# Mutating a nanobody against a Cro/Cl family transcriptional regulator

Target, from Neisseriales (possibly a single domain of the regulator): MKKQFVLSYFGGPSRTARAIGIKPPSVHGWPDDIPDSAVGRIVRLRPDAWAAWVGLQCQADEGNPSLQPGNPAGR

Starting nanobody (VHH): EVQLQASGGGLVQAGGSLRLSCAASGRTPGRFSRAWFRQAPGKEREFVTAISLVGGTTSYTDSVKGRFTISRDNAKNTVYLEMNSLKPEDTAVYYCATSSSAVVEEDIFYGPNAYWGQGTQVTVSS

Predicted structure:
């Protein structure tokens, strides 16, 4: 999950920190791929951001319909 | 590049109703809020309302609460502004804006990740 997406989605570092209940210096210190603990907080506290992130990844793969869930065994 | 088309403006009498549409096309991935702003002649552009396209949270400026309703149709990539009990003071060019944020506060739409469409004229006669 990319730092740039999270900061854009929540409207900056301060809003991000408030949204998931952490301090702004922790957000500023994030690497480009945010820590797993931060992803876990987003999934629990703001599942809307997780759904939006997943939706963007699916749109990035839209040119390959054979990867759609309707085809696999156990599908 | 996202493109926003605002439509539905016109001339109505005071107390009348009007419905504006803001349709998005082009590169729309990663746009999670939509807003309406307005600018009356000789005045600064002002925030009217915004909606999150994720979860449907809304925000309204005080002067339109109870009269205006923002809504969305995500399947059509369109946001609507239903305006009721219109007043001459509502006369303005109405602009649609979008942001990469799901936040519905005014300042998000002045940031670097915001995009603005052309406006539609609303004229309310007394």
């Amino acid at each position: 999950m990319k730092k740039q997406f999270v900061l854009s989605y929540f409207g900056g570092p301060s809003r991000t920190a408030r949204a998931i209940g952490i301090k702004p210096p922790s957000v500023h210190g994030w690497p480009d791929d945010i820590p797993d603990s931060a992803v876990g907080r987003i999934v629990r506290l703001r599942p809307d951001a997780w759904a939006a992130w997943v939706g963007l990844q699916c749109q990035a793969d839209e040119g390959n319909p054979s990867l759609q869930p309707g085809n696999p065994a156990g599908r | 590049e996202v493109q926003l088309q605002a439509s539905g403006g016109g001339l109505v009498q005071a107390g009348g109703s009007l419905r504006l549409s803001c349709a998005a096309s082009g590169r729309t991935p990663g746009r999670f809020s939509r807003a309406w702003f307005r600018q009356a002649p000789g005045k600064e552009r002002e925030f009217v309302t915004a909606i999150s396209l994720v979860g449907g949270t809304t925000s309204y400026t005080d002067s339109v609460k109870g009269r205006f309703t923002i809504s969305r149709d995500n399947a059509k990539n369109t946001v609507y502004l239903e305006m009721n009990s219109l007043k001459p003071e509502d006369t303005a060019v109405y602009y649609c804006a979008t942001s990469s944020s799901a936040v519905v506060e005014e300042d998000i739409f002045y940031g670097p990740n915001a995009y603005w469409g052309q406006g539609t004229q609303v004229t309310v006669s007394s």

The starting site is mostly helical. In the binder's CDR1, Phe32 rests against a hydrophobic patch formed by target Phe5, Tyr9, Ala52 and Leu56. In CDR2, Val54 lies against target Asp48. In CDR3, Ser101 hydrogen-bonds to the backbone of target Ser8 and Tyr9, and Ala102 pairs its backbone with that of the same tyrosine. Further along this loop, Val103 contacts target Phe10 and Arg15, Glu105 and Asp107 form salt bridges with that arginine, and Ile108 covers target Gly11.

Residues are numbered sequentially along each chain, not by an antibody scheme. All structures and binding outcomes here come from a model, and none has been measured.

## 1. F32Y and S101T

Together, F32Y in CDR1 and S101T in CDR3 are predicted to weaken binding. Tyr32 keeps most of the hydrophobic patch but loses target Leu56. Thr101 leans on target Gly11 and gives up the serine's hydrogen bonds. The binder shifts, separating its Val103 from target Phe10 and its Ile108 from target Gly11.

Either the added hydroxyl at 32 or the added methyl at 101 could disturb a close fit. The starting design remains the running best.

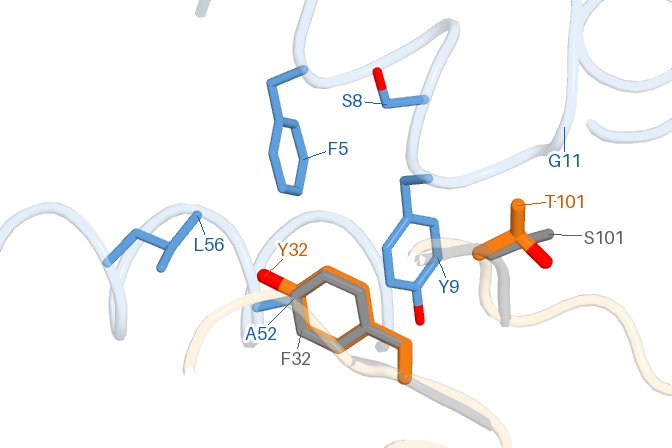
F32Y and S101T near target Phe5, Ser8, Tyr9, Gly11 and Leu56, with the old binder laid onto the new pose, old side chains in gray, new ones in orange and target residues in blue. Here and below, any dashes link polar atoms that lie close in one sampled model; only those that persist from model to model count as bonds in the text.

## 2. G30P and V103L

With G30P in CDR1 and V103L in CDR3, the nanobody is much less likely to bind, by the model. Gly30 only grazes target Leu56, whereas Val103 sits against target Phe10 and Arg15. The variant cannot be placed reliably, so its contacts are unknown. Proline may restrict CDR1, or the longer leucine may not fit where valine does. Neither is kept.

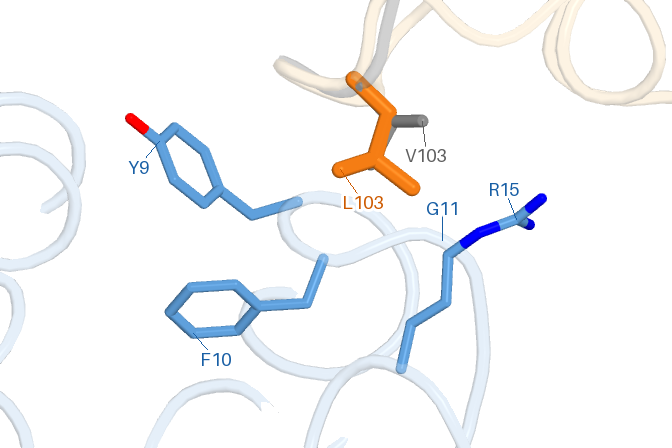
V103L near target Phe10 and Arg15, with the variant laid onto the earlier design's pose.

## 3. S52N and S100K

The pairing of S52N in CDR2 with S100K in CDR3 is predicted to strengthen binding. Ser52 has no stable contact, but the longer Asn52 hydrogen-bonds to target Asp48. Position 100 goes from brushing target Ser8 and Tyr9 to making a backbone hydrogen bond with Ser8. The pose moves, and binder Ile108 leaves target Gly11.

The new hydrogen bonds plausibly outweigh that loss, though neither mutation is tested alone. Both enter the running best.

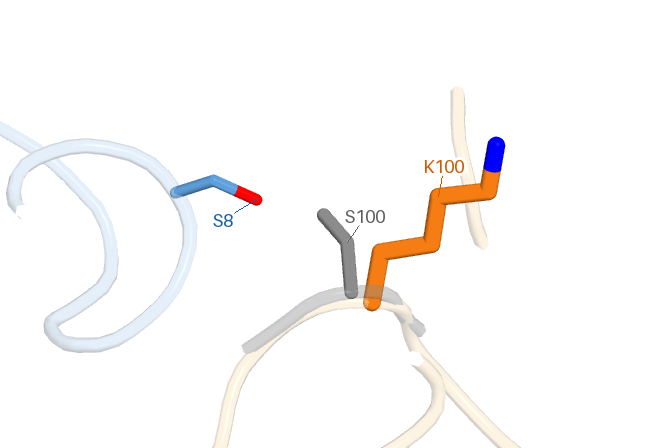
S100K beside target Ser8.

## 4. P29R

The CDR1 mutation P29R is predicted to be advantageous. Proline hardly reaches target Gln59, while Arg29 lies along target Leu56 and Gln59 and hydrogen-bonds to the glutamine. Arginine's long aliphatic stem and polar tip seem to suit a helix surface with both nonpolar and polar groups. Arg29 is carried forward.

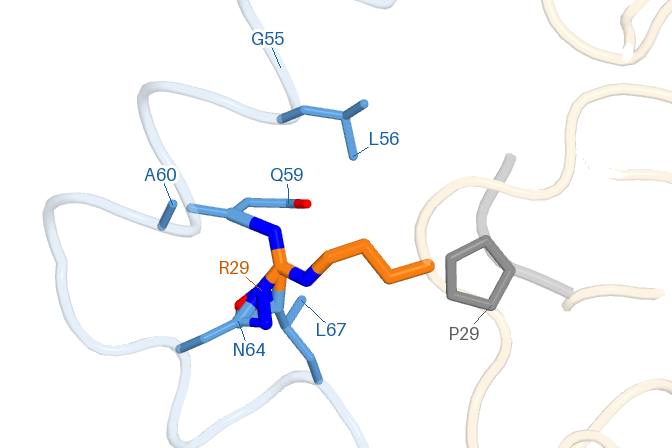
P29R with target Leu56, Gln59 and their neighbors.

## 5. V103R

V103R, in CDR3, is predicted to be severely damaging. Valine contacts target Phe10 and Arg15, and with arginine in its place the model finds no trustworthy arrangement of the complex. A long, positive side chain would probably crowd this spot and repel target Arg15. Val103 stays.

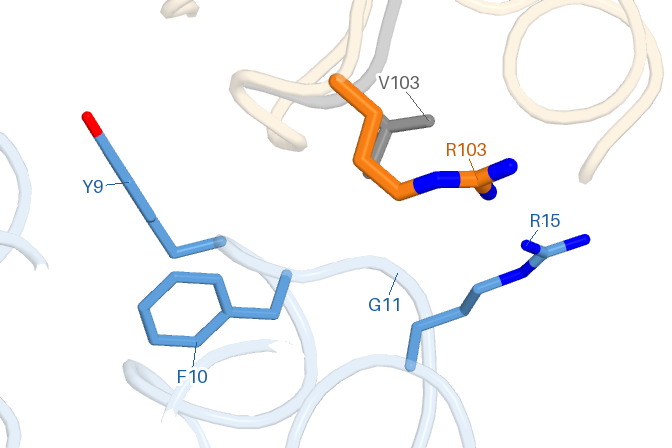
V103R with target Tyr9, Phe10, Gly11 and Arg15.

## 6. R29S and F32S

A variant carrying R29S and F32S, both in CDR1, is predicted to bind far more weakly. It removes the arginine that reaches target Leu56 and Gln59, along with the ring that covers the hydrophobic patch, and no dependable pose emerges. Serine is probably too small and polar to replace that packing, although each mutation's share is unknown. The running best is unchanged.

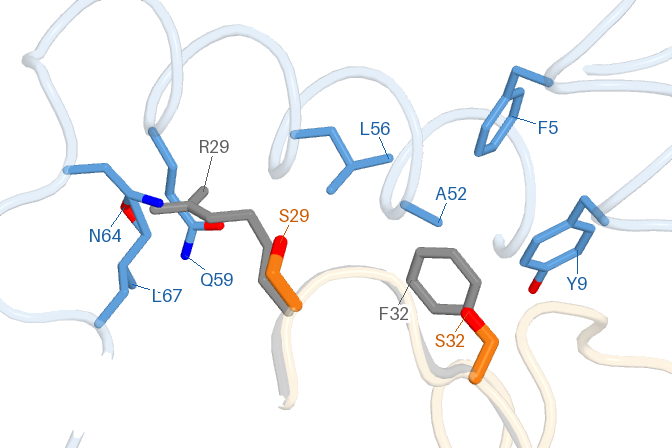
R29S and F32S near target Phe5, Tyr9, Leu56 and Gln59, with the variant laid onto the earlier design's pose.

## 7. G55Y

In CDR2, G55Y is predicted to weaken binding greatly. Gly55 only skims target Asp48, and Tyr55 presses against it. However, the binder moves, and its Asn52 and Val54 both lose contact with that aspartate. The bulky ring seems to gain its contact by displacing its neighbors, and it is not kept.

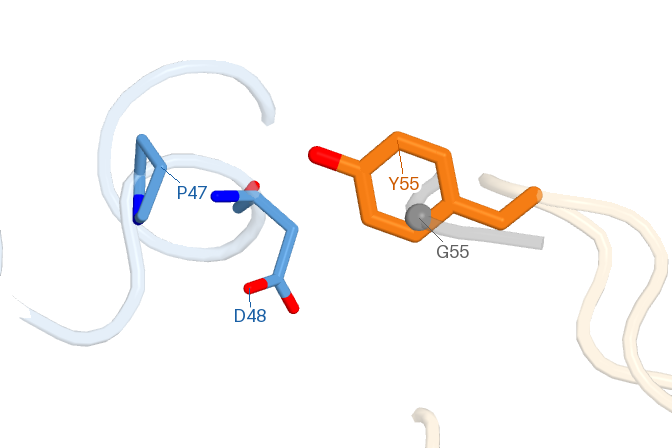
G55Y beside target Pro47 and Asp48.

## 8. G26P and I108T

Combining G26P in CDR1 with I108T in CDR3 makes binding much less likely, by the model. Position 26 has no lasting target contact as either residue. Ile108, which again lies against target Gly11 in the running best, becomes a threonine that merely brushes target Arg15.

Binder Asn52 and Ser101 also lose their hydrogen bonds to target Asp48 and Ser8, respectively, and binder Val103 parts from target Arg15. This variant alone cannot show which mutation is responsible, and both are dropped.

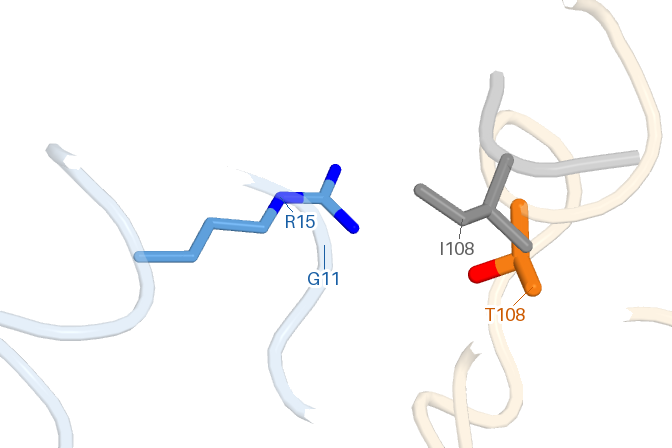
I108T in the double variant, with target Gly11 and Arg15.

## 9. I108T

On its own, I108T is predicted to be highly damaging. Packing against target Gly11 again gives way to a glancing contact with target Arg15, so a large penalty does not require G26P. Glycine leaves the target backbone exposed, and isoleucine probably covers it better than the shorter, more polar threonine. Ile108 is retained.

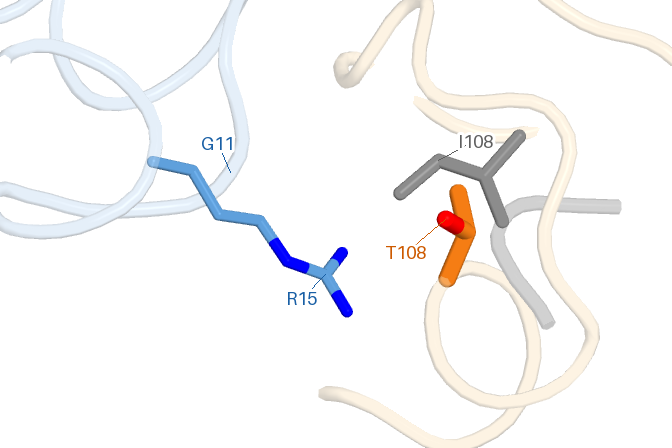
I108T alone, with target Gly11 and Arg15.

## 10. R29S and N52F

Much weaker binding is predicted for R29S in CDR1 together with N52F in CDR2. Ser29 still hydrogen-bonds to target Gln59 but lacks arginine's packing along Leu56 and Gln59. Phe52 trades the hydrogen bond to target Asp48 for packing against Tyr9 and Asp48. Meanwhile, binder Phe32 loses target Phe5, and binder Val54 loses target Asp48.

The cost may come from the missing arginine stem, from crowding by the new ring, or from both. Neither mutation is adopted.

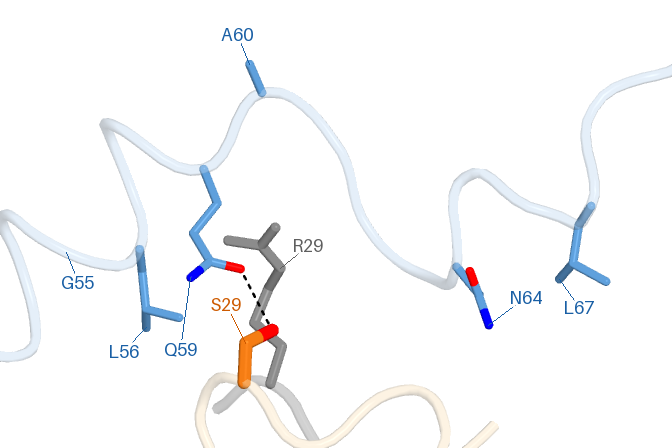
R29S with target Leu56, Gln59 and nearby residues.

## 11. R31F and G55T

With R31F in CDR1 and G55T in CDR2, the nanobody is predicted to bind more tightly. Arg31 makes no consistent contact, while Phe31 lightly meets target Ala73 and Gly74. Thr55 settles against target Asp48, which glycine only skims. As the pose adjusts, binder Val54 gains target Tyr9, and binder Asn52 loses its hydrogen bond to target Asp48.

Threonine may be compact enough to fit where tyrosine displaces Val54, but its effect cannot be separated from that of Phe31. Both join the running best.

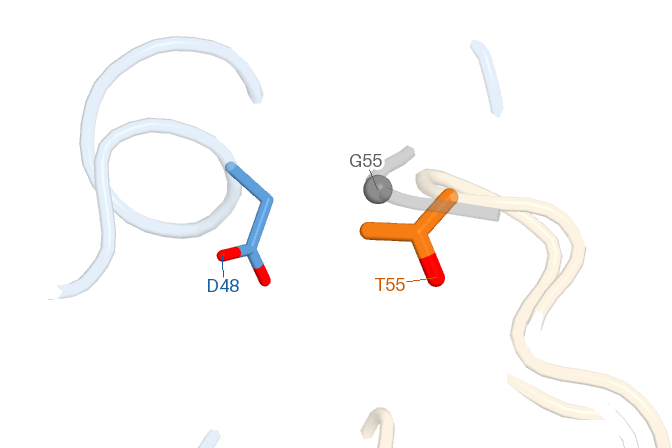
G55T beside target Asp48.

## 12. T55R and S101F

T55R in CDR2 and S101F in CDR3 are jointly predicted to weaken binding sharply. They replace the threonine against target Asp48 and the serine bonded to the backbone of target Ser8 and Tyr9. The resulting pose is too uncertain to interpret. Although arginine might pair with aspartate, both mutations add bulk where space may be limited. Both are discarded.

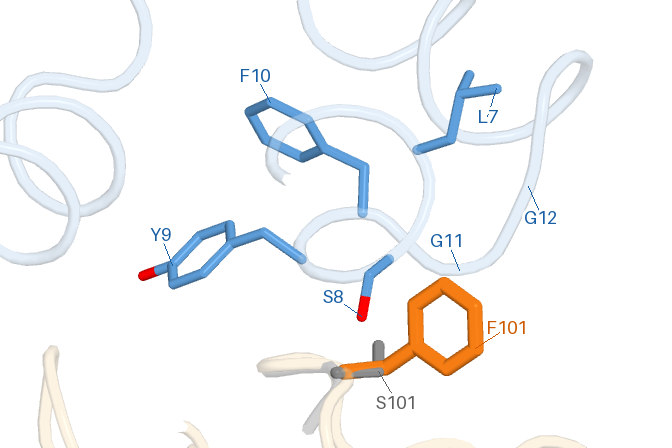
S101F near target Ser8, Tyr9 and Gly11, with the variant laid onto the earlier design's pose.

## 13. E105D and D107W

The CDR3 mutations E105D and D107W leave the nanobody less likely to bind, by the model. Asp105 preserves the salt bridge to target Arg15 and also rests against it. Trp107 loses the aspartate's salt bridge without finding a stable contact, and the pose shifts. Reduced charge pairing is a likely cause, though shortening residue 105 may contribute. The running best keeps Glu105 and Asp107.

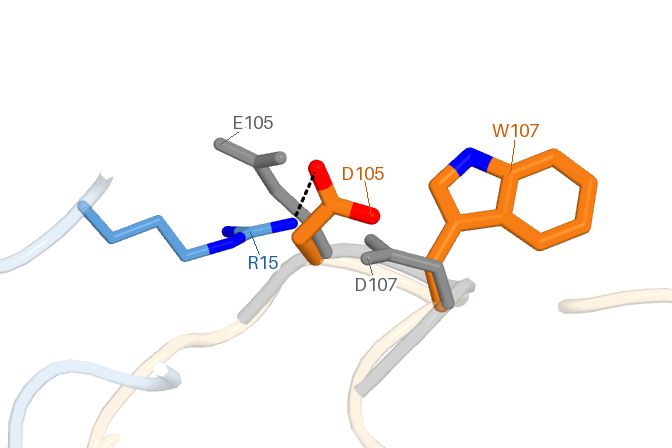
E105D and D107W around target Arg15.

## 14. F31W

F31W, in CDR1, is predicted to be tolerated, with binding about unchanged. The light contact with target Ala73 and Gly74 disappears as the binder shifts, and tryptophan finds no steady partner. This suggests that the contact contributes little. Phe31 stays.

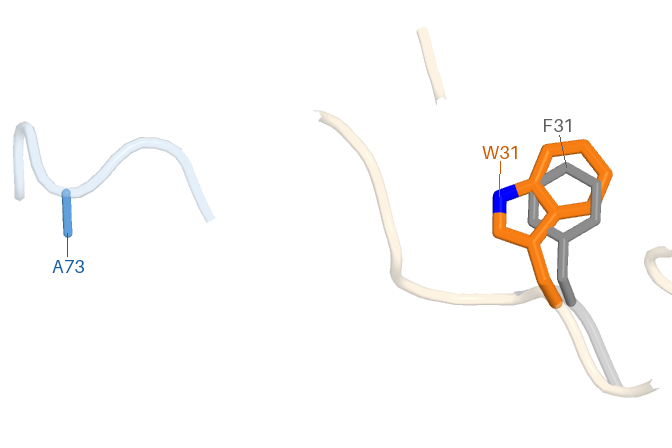
F31W near target Ala73.

## 15. F32L and D107P

F32L in CDR1 combined with D107P in CDR3 is predicted to be very damaging. In the running best, Phe32 touches target Ala73 as well as the hydrophobic patch, and Asp107 pairs with target Arg15. The model cannot settle on a placement for the variant. Leucine may cover the patch less fully, while proline removes a charge and could distort CDR3. Neither is carried forward.

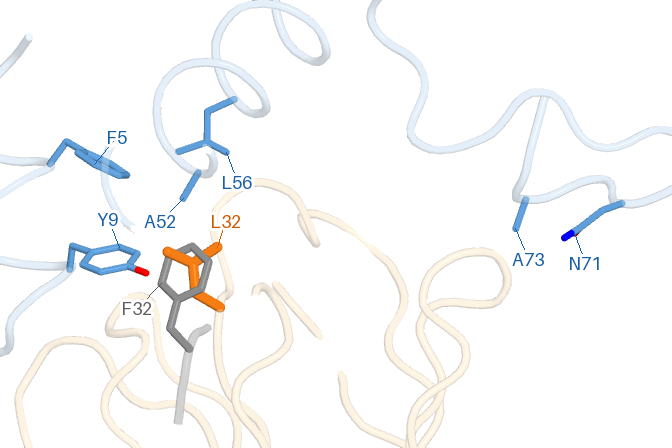
F32L with target Phe5, Tyr9, Ala52, Leu56 and Ala73.

## 16. F31W and S101A

Predicted binding is about the same when F31W in CDR1 accompanies S101A in CDR3. Trp31 again lacks a stable contact. Ala101 gives up serine's hydrogen bonds and only grazes target Ser8, Tyr9 and Gly11. In the shifted pose, binder Arg29 gains a hydrogen bond to the backbone of target Gly55, while binder Val103 loses target Phe10.

Small size may matter more than hydrogen bonding at position 101, or the new bond may compensate. The running best is not replaced.

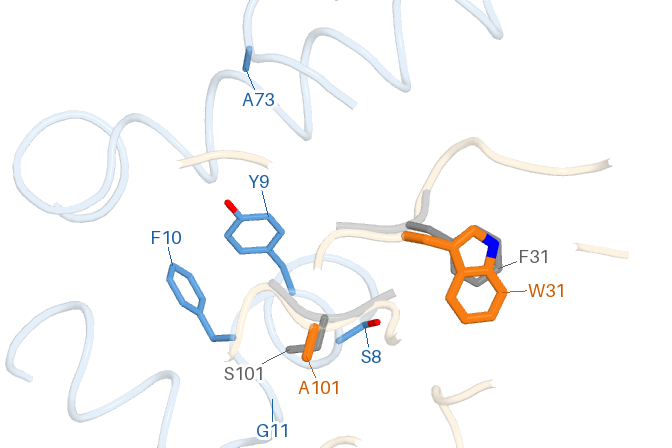
S101A and F31W with target Ser8, Tyr9, Gly11 and Ala73.

## The final design

The overall best is variant 11, which carries P29R, R31F, S52N, G55T and S100K. It is predicted to bind far more tightly than the starting design, and its interface is modelled with confidence.

Final sequence: EVQLQASGGGLVQAGGSLRLSCAASGRTRGFFSRAWFRQAPGKEREFVTAINLVTGTTSYTDSVKGRFTISRDNAKNTVYLEMNSLKPEDTAVYYCATSKSAVVEEDIFYGPNAYWGQGTQVTVSS

The interface now includes the target's C-terminal tail. Binder Phe32 and Leu53 meet target Ala73, binder Val54 and framework Asn74 meet target Pro72, and binder Arg29 and framework Asn77 meet target Arg75.

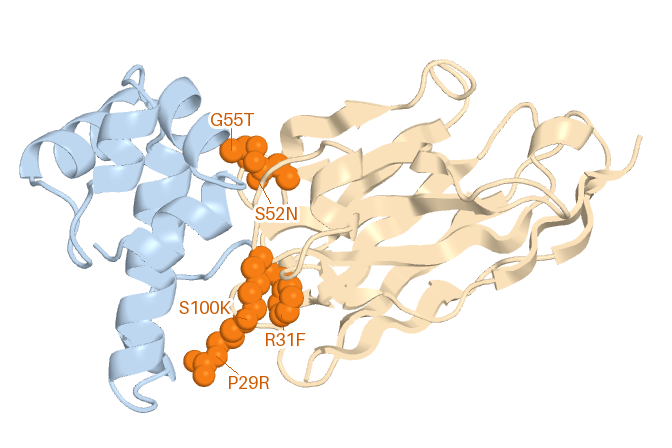
The whole final complex, with the target in pale blue, the binder in pale orange and side chains that differ from the start as orange spheres.

## What this target wants from a binder

In CDR1, the predictions favor phenylalanine at 32 against target Phe5, Tyr9, Ala52 and Leu56, although every replacement comes with another mutation. Arginine at 29, reaching target Gln59, is advantageous by itself. Position 31 accepts phenylalanine or tryptophan.

In CDR2, they favor modestly sized residues near target Asp48: Asn52, Val54 and Thr55. In CDR3, they favor serine or alanine at 101, next to the backbone pairing of Ala102 with target Tyr9. Valine at 103 and isoleucine at 108 supply nonpolar packing against target Phe10 and Gly11, while acidic residues at 105 and 107 pair with target Arg15.

The clearest things to avoid, each predicted to be very damaging alone, are arginine at 103, tyrosine at 55 and threonine at 108. Paired mutations also argue, less directly, against extra bulk at 52 or 101 and against removing the charge at 107.